A tyrosine set among the glycines of a helical stretch marks this site on a fungal-type protein kinase domain-containing protein from leotiomyceta. The binder is a 63-residue minibinder with two helices. All structures and binding changes are computed, and none has been checked by measurement.

Target sequence: MPVRQGSLFEWITKLNDTLFIQPNDEIAIKAIDEQVDHSLVTKINHNVYTYDQFKGGLLYVRGSTTAVQDEFSEILTWEDPEKGDGVVAVLSKWRTKHKETREEAKKTNVILWEVKLIDGKRKLTGQTEVEAI

Starting binder sequence: QDMTPAEQMYYILFAQEMRNYRRQYDALAGDGSRRARRRREEILRKMALAEASYERNLRKFRQ

Folding the sequences together gives this model.
């Protein structure tokens, strides 16, 4: 029997916190370099972004705001038991506060997180979102 | 020095923020009221803060 590496939802919850919420930028940069596949395509509403655009956007948000996660709920998870790939649907509610102007924003996202097992490690390979402000 | 694609996107988002402030500043053109002058000054201060933050954060992320 394969050794369980924790649920995909648990893995995604930790990745989301590492990338977007926790304050240590060096940890977030390491995670996007190592846990996000460079073939990543992100779709938000009608916009499509490459890995590099996703990374640049992440660095911008982290540099200009602080963030709090209000809700991160599993909607549905599918896992391929043979390949270890999967997709997790999540309801995310979060807030940002701009470091300089102090402006706040609340966001609600429904996010499909696509994960593959690559060289024995889970990597984010796709992300499709509906985002409402 | 060449910017990486991620740094290019980072700059694009910063430039959009600055253009938004410029539009707000320009929308007050021709309004001579004290309130309009105070608002324009506040916009200029926010632009300076955003620029300083951009430069500091870009250096941090380039490593």
């Amino acid at each position: 029997m394969p050794v369980r590496q924790g649920s995909l939802f648990e893995w995604i919850t930790k990745l989301n916190d590492t990338l977007f919420i926790q304050p240590n930028d060096e940890i977030a940069i390491k995670a996007i370099d190592e846990q996000v596949d460079h073939s990543l395509v992100t779709k938000i509403n009608h916009n499509v972004y490459t890995y590099d655009q996703f990374k640049g956007g992440l660095l911008y948000v982290r540099g200009s705001t602080t963030a709090v996660q209000d809700e991160f709920s599993e909607i549905l998870t599918w896992e391929d038991p043979e390949k270890g790939d999967g997709v997790v649907a999540v309801l995310s509610k979060w807030r940002t506060k701009h470091k300089e102007t102090r402006e706040e924003a609340k966001k609600t996202n429904v996010i499909l997180w696509e994960v593959k097992l690559i060289d024995g490690k889970r990597k984010l390979t796709g992300q499709t979102e509906v985002e409402a402000i | 020095q060449d910017m990486t694609p991620a740094e290019q996107m980072y700059y694009i988002l910063f430039a959009q923020e600055m253009r938004n402030y410029r539009r707000q500043y320009d929308a007050l053109a021709g309004d001579g009221s004290r309130r309009a002058r105070r608002r324009r000054e506040e916009i200029l201060r926010k632009m300076a803060l955003a620029e300083a933050s951009y430069e500091r954060n870009l250096r941090k992320f380039r490593q």

That tyrosine is target Tyr60. The binder's first helix lies against it and Gly56, while the second runs from target Glu103 and Glu100 past Gly63.

With leucine 13 to phenylalanine and phenylalanine 14 to arginine in the binder, predicted association with the target seems to deteriorate. Both first-helix positions originally face target Tyr60, Leu13 closely and Phe14 marginally. The mutant cannot be placed reliably, so crowding by the new ring and an unpartnered charge are only possible explanations.

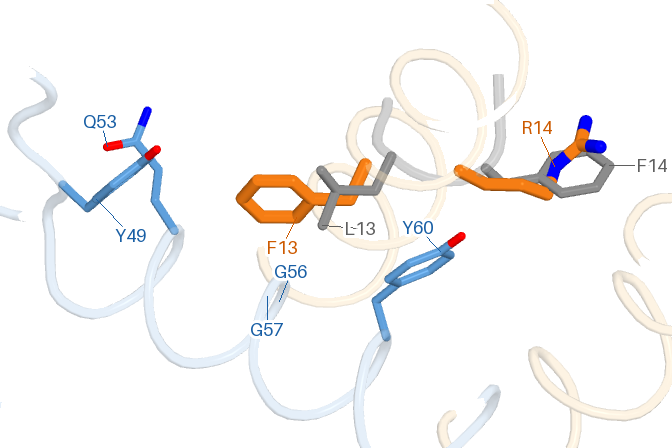
Leucine 13 to phenylalanine and phenylalanine 14 to arginine, with old side chains gray, new ones orange, and target residues, including Gly57 and Tyr60, blue. In every panel, a dashed line is a polar contact in that particular model; the text counts only contacts that most of the models share.

If serine 53 to lysine and phenylalanine 61 to asparagine were introduced, binding would be expected to suffer. On the second helix, Ser53 rests against target Glu100, and Phe61 against Asp25, Ile29, Leu59 and Gly63. No dependable arrangement emerges, though asparagine would plausibly cover that partly nonpolar patch poorly.

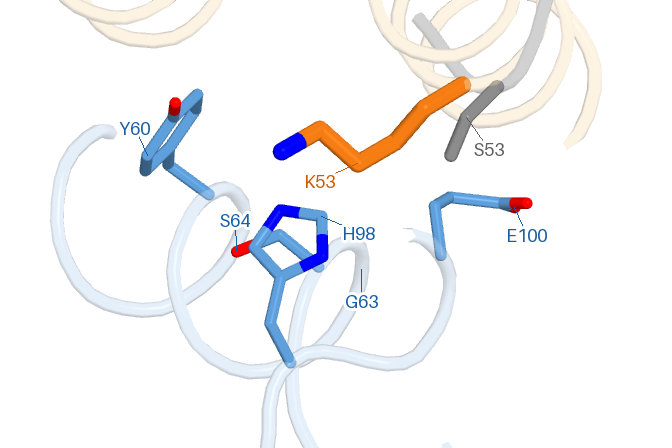
Serine 53 to lysine, overlaid on the earlier pose, near target His98 and Glu100.

For the mutant combining alanine 6 to arginine, phenylalanine 14 to isoleucine and tyrosine 21 to serine, predicted binding deteriorates sharply. The original first-helix residues only graze the target: Ala6 at Asp52 and Gly56, Phe14 at Tyr60, and Tyr21 at Thr101. Arginine might be repelled by target Lys55, but the pose is uncertain and the edits cannot be separated.

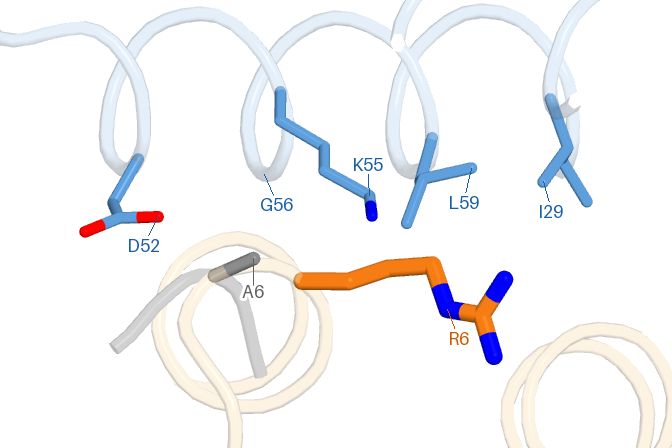
Alanine 6 to arginine, overlaid on the earlier pose, near target Asp52, Lys55 and Gly56.

With phenylalanine 14 to tryptophan, modelled association seems to hold. The larger ring lies against target Tyr60, which phenylalanine only brushes, yet this added contact brings no evident benefit. The edit is not kept.

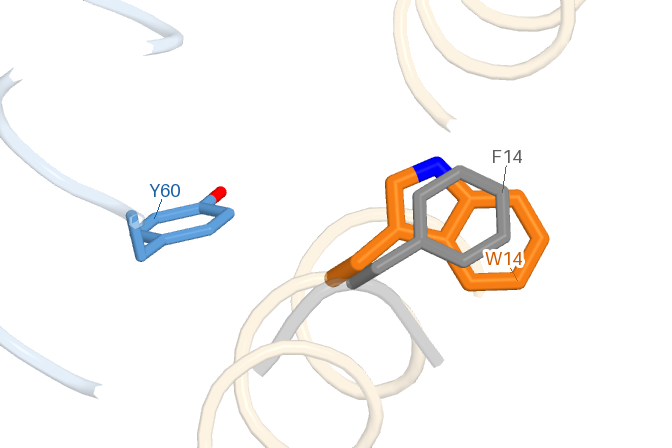
Phenylalanine 14 to tryptophan beside target Tyr60.

If proline 5 to asparagine and serine 53 to valine were introduced, computed binding would probably be compromised. Binder Pro5 meets target Asp52 from the start of the first helix, and Ser53 meets Glu100. The new contacts are unresolved; losing proline's rigidity or placing a branched nonpolar group beside a carboxylate could each contribute.

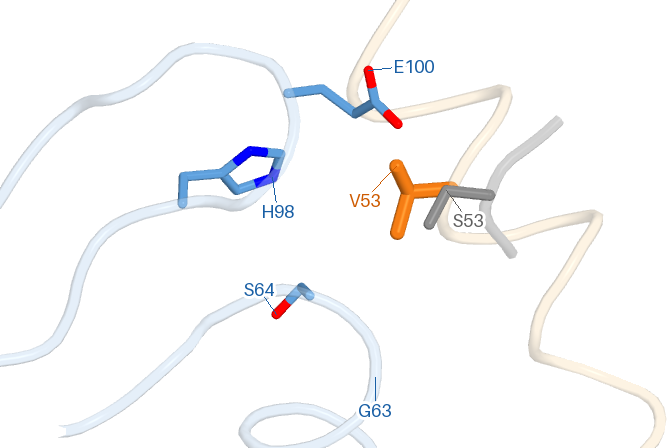
Serine 53 to valine near target Ser64, His98 and Glu100.

For the mutant with alanine 6 to tyrosine, methionine 9 to phenylalanine and leucine 49 to methionine, binding is predicted to weaken. Binder Met9 lies over target Gln53 and Gly56, with Ala6 alongside, while Leu49 contacts Glu100. Two rigid rings may fit badly where the helices approach closely, although no trustworthy pose supports this.

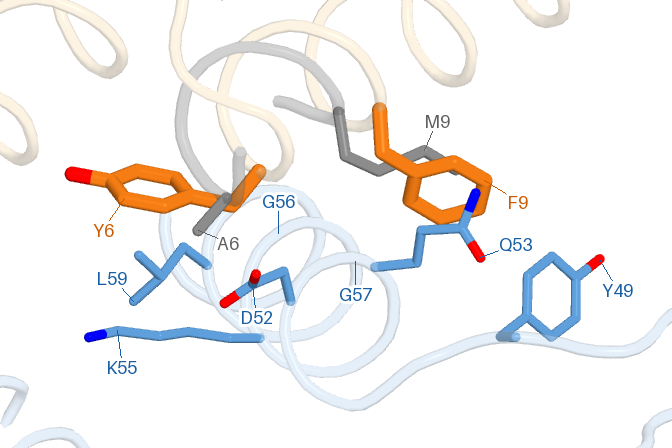
Methionine 9 to phenylalanine and alanine 6 to tyrosine near target Asp52, Gln53 and Gly56.

With methionine 9 to asparagine and serine 53 to tyrosine, predicted association seems to deteriorate greatly. Short, polar asparagine probably cannot replace methionine over target Gln53 and Gly56, and tyrosine needs much more room than serine beside Glu100. The mutant's placement is unclear, so neither effect is established.

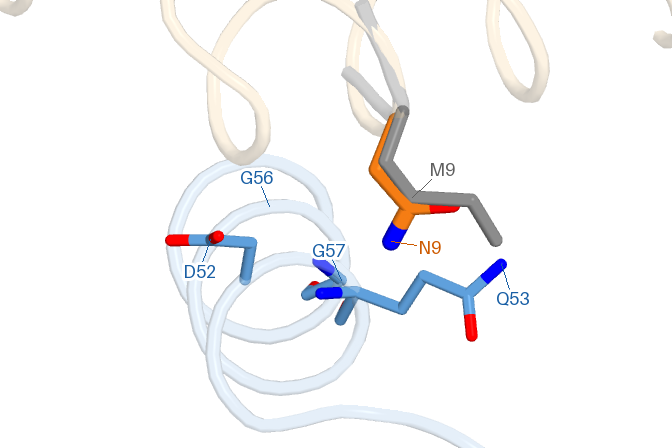
Methionine 9 to asparagine, overlaid on the earlier pose, near target Gln53, Gly56 and Gly57.

If phenylalanine 14 to leucine and asparagine 57 to aspartate were introduced, binding would be expected to decline. Binder Phe14 has little contact with target Tyr60 to lose, whereas Asn57, on the second helix, hydrogen-bonds to the backbone of target Gly63. Aspartate lacks the amide's hydrogen-bond donor and is costly to bury, a plausible explanation in the absence of a reliable structure.

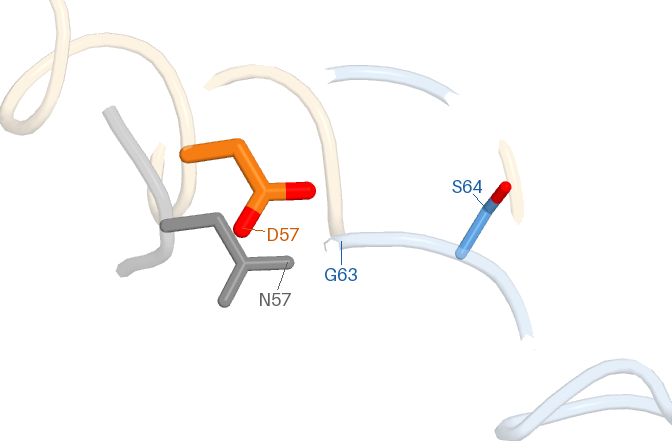
Asparagine 57 to aspartate beside target Gly63 and Ser64.

For the mutant with leucine 49 to alanine, tyrosine 54 to phenylalanine and lysine 60 to arginine, modelled binding probably deteriorates. On the binder's second helix, Leu49 touches target Glu100, Lys60 forms a salt bridge with Asp25, and Tyr54 has no consistent partner. Shortening leucine may sacrifice packing, but the new geometry is undetermined. The starting sequence remains the best design so far.

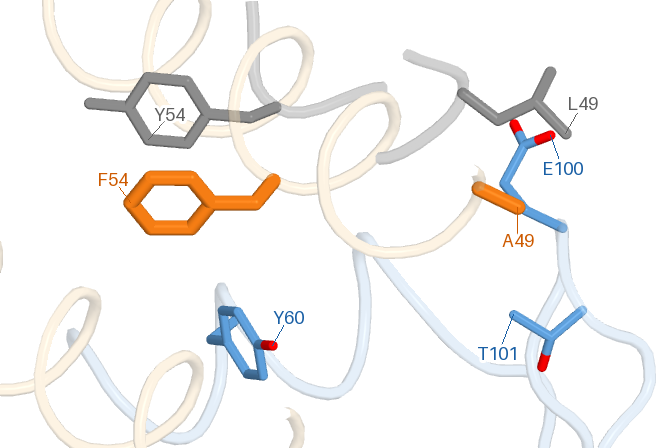
Leucine 49 to alanine and tyrosine 54 to phenylalanine near target Tyr60, Glu100 and Thr101.

With asparagine 57 to glutamine, predicted association seems to improve greatly. Longer by one methylene, the side chain gives up the backbone hydrogen bond to target Gly63 and settles against Tyr60, Gly63 and Ser64. Elsewhere, binder Met9 gains contact with target Gly57, Tyr10 with Gly56, and Tyr54 with Tyr60. Binder Lys60 loses its salt bridge to Asp25, and Phe61 leaves Asp25 and Ile29. Closer seating around the target tyrosine apparently outweighs these peripheral losses, and this mutant becomes the best design so far.

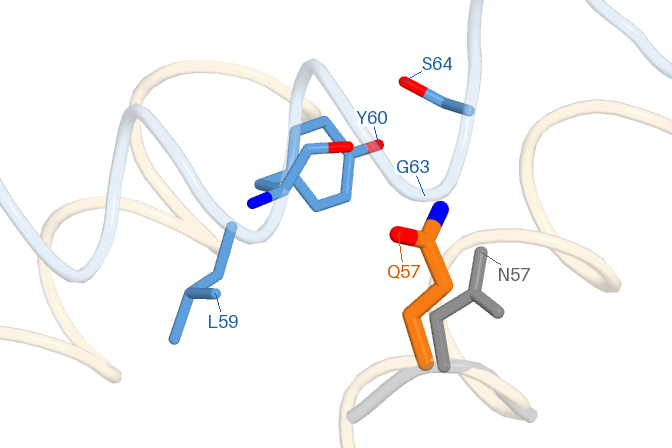
Asparagine 57 to glutamine, with the old binder overlaid on the new pose, near target Tyr60, Gly63 and Ser64.

If methionine 9 to leucine and glutamine 57 to phenylalanine were introduced into that design, computed binding would probably be severely compromised. Binder Met9 now spans target Tyr49, Gln53, Gly56 and Gly57, and Gln57 fits beside Tyr60, Gly63 and Ser64. Both are flexible and unbranched, and a branched or aromatic replacement may sit poorly against these glycines. The mutant yields no credible pose to show which matters.

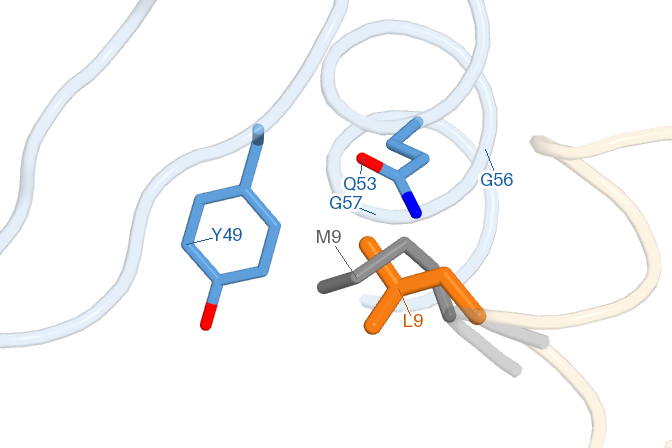
Methionine 9 to leucine near target Tyr49, Gln53, Gly56 and Gly57.

For the alanine 6 to lysine mutant, predicted binding falls steeply. Where alanine skims target Asp52 and Gly56, lysine presses against Gly56 and Lys55, bringing two positive charges together. Repulsion or crowding likely outweighs the new packing of binder Glu17 against target Tyr60. This agrees with the earlier mutants carrying arginine or tyrosine here, and alanine stays.

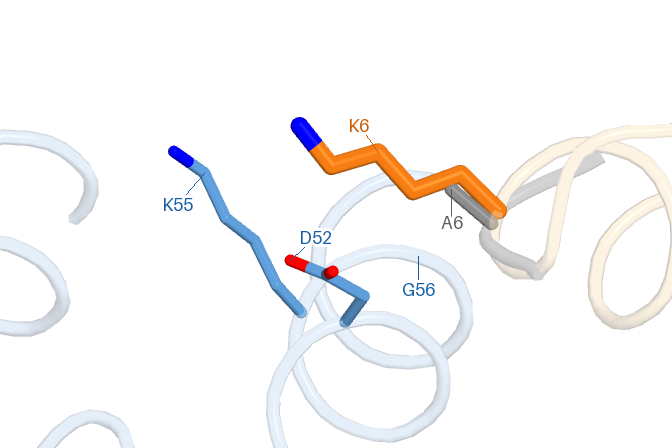
Alanine 6 to lysine near target Asp52, Lys55 and Gly56.

With tyrosine 10 to phenylalanine and phenylalanine 61 to leucine, modelled association seems to improve. On the first helix, Phe10 keeps tyrosine's contacts with target Gly56, Leu59 and Tyr60. Binder Leu61 only brushes Leu59, against which Phe61 rests, and binder Glu17 gains packing against Tyr60. Removing a hydroxyl from a largely nonpolar contact may help, but neither edit is tested alone. Both join Gln57 in the best design so far.

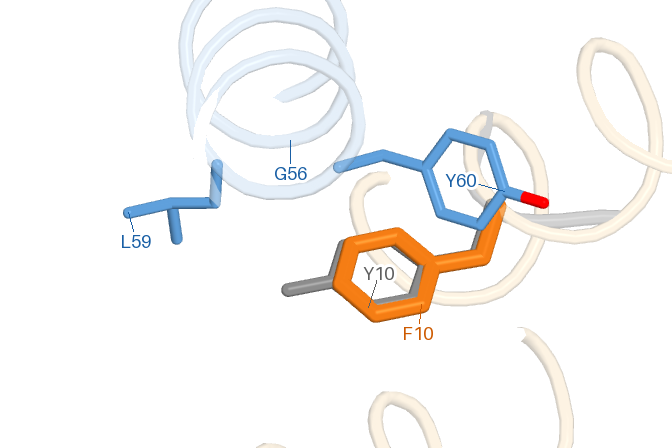
Tyrosine 10 to phenylalanine near target Gly56, Leu59 and Tyr60.

If alanine 29 to glycine, lysine 46 to histidine and alanine 50 to valine were added, binding would be expected to improve. On the second helix, His46 keeps lysine's contact with target Thr101 and replaces its salt bridge to Glu103 with packing and a hydrogen bond. Val50 reaches target His98, whereas alanine scarcely meets Thr101. Loop position 29 has no lasting target contact in either form.

Target Glu103 also gains a hydrogen bond from binder Tyr21 and a salt bridge from Arg39, and binder Gln57 exchanges packing against Ser64 for a hydrogen bond. Fuller engagement of the target's strands may explain the gain, though no single edit can be credited. All three are carried forward.

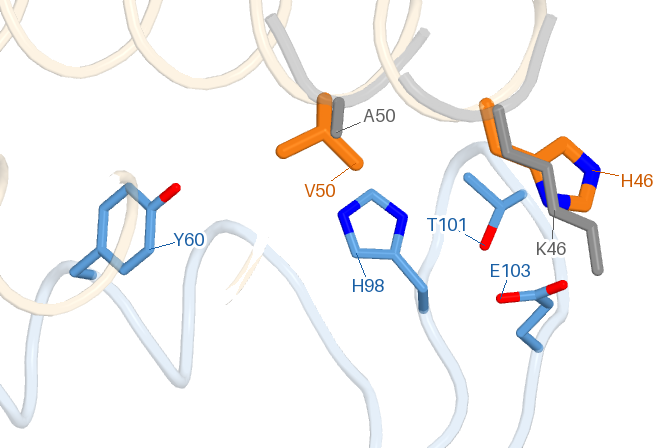
Lysine 46 to histidine and alanine 50 to valine near target His98, Thr101 and Glu103.

For the valine 50 to phenylalanine mutant, computed binding deteriorates markedly. The ring retains contact with target His98 and adds Thr101, so the contacts alone do not explain the loss. A space that accepts alanine or valine may be too tight for phenylalanine, and valine is retained.

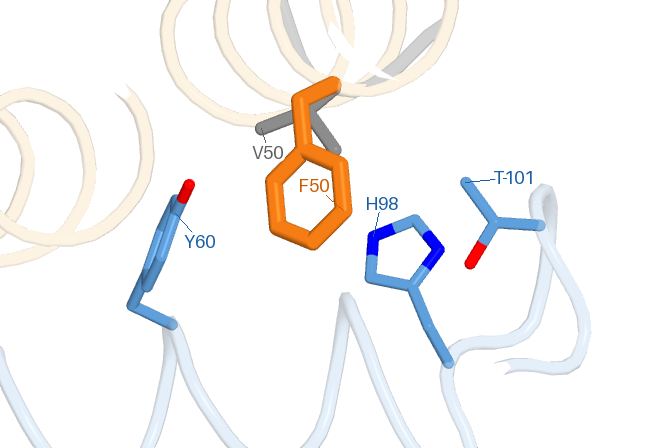
Valine 50 to phenylalanine near target Tyr60, His98 and Thr101.

With phenylalanine 10 to lysine and leucine 49 to serine, predicted association seems to weaken greatly. Binder Lys10 still meets target Gly56 and Tyr60 but loses Leu59, and Ser49 hardly reaches Glu100 and Thr101, which leucine covers. Binder Gln8 also loses a hydrogen bond to target Gln53, and Met9 leaves Gly56. Reduced nonpolar packing on either helix could be responsible, and neither edit is kept.

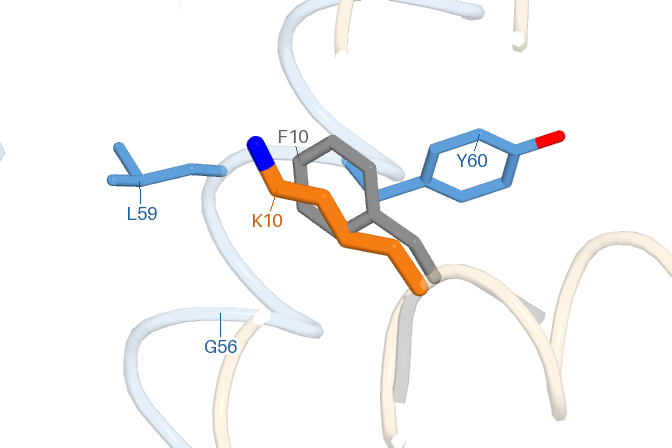
Phenylalanine 10 to lysine near target Gly56, Leu59 and Tyr60.

The best design overall carries tyrosine 10 to phenylalanine, alanine 29 to glycine, lysine 46 to histidine, alanine 50 to valine, asparagine 57 to glutamine and phenylalanine 61 to leucine. It is predicted to bind far better than the start, through a confidently modelled interface.

Final binder sequence: QDMTPAEQMFYILFAQEMRNYRRQYDALGGDGSRRARRRREEILRHMALVEASYERQLRKLRQ

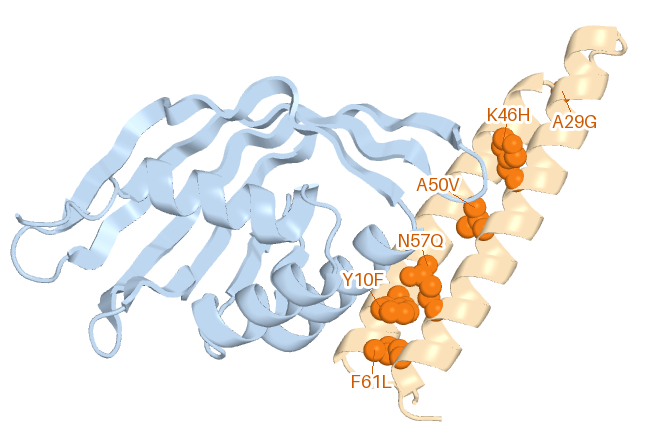
The final complex, with the target pale blue, the binder pale orange, and side chains that differ from the start as orange spheres.

The predictions favor a binder that surrounds target Tyr60 and lies close over the neighboring glycines. The clearest preference is for glutamine at binder position 57, reaching Tyr60, Gly63 and Ser64. The first helix supplies flexible Met9, aromatic Phe10 and aliphatic Leu13 for packing, with Glu17 hydrogen-bonding to the tyrosine. Toward the target's strands, the favored combination is moderate nonpolar bulk at binder positions 49 and 50, with His46, Tyr21 and Arg39 as polar partners for target Glu103.

The predictions disfavor lysine at binder position 6, beside target Lys55, and phenylalanine at position 50, while a larger ring at 14 offers no gain. Less directly, mutants with several edits argue against replacing Met9, placing a charge at 10, shortening Leu49, enlarging Ser53, or putting aspartate or phenylalanine at 57.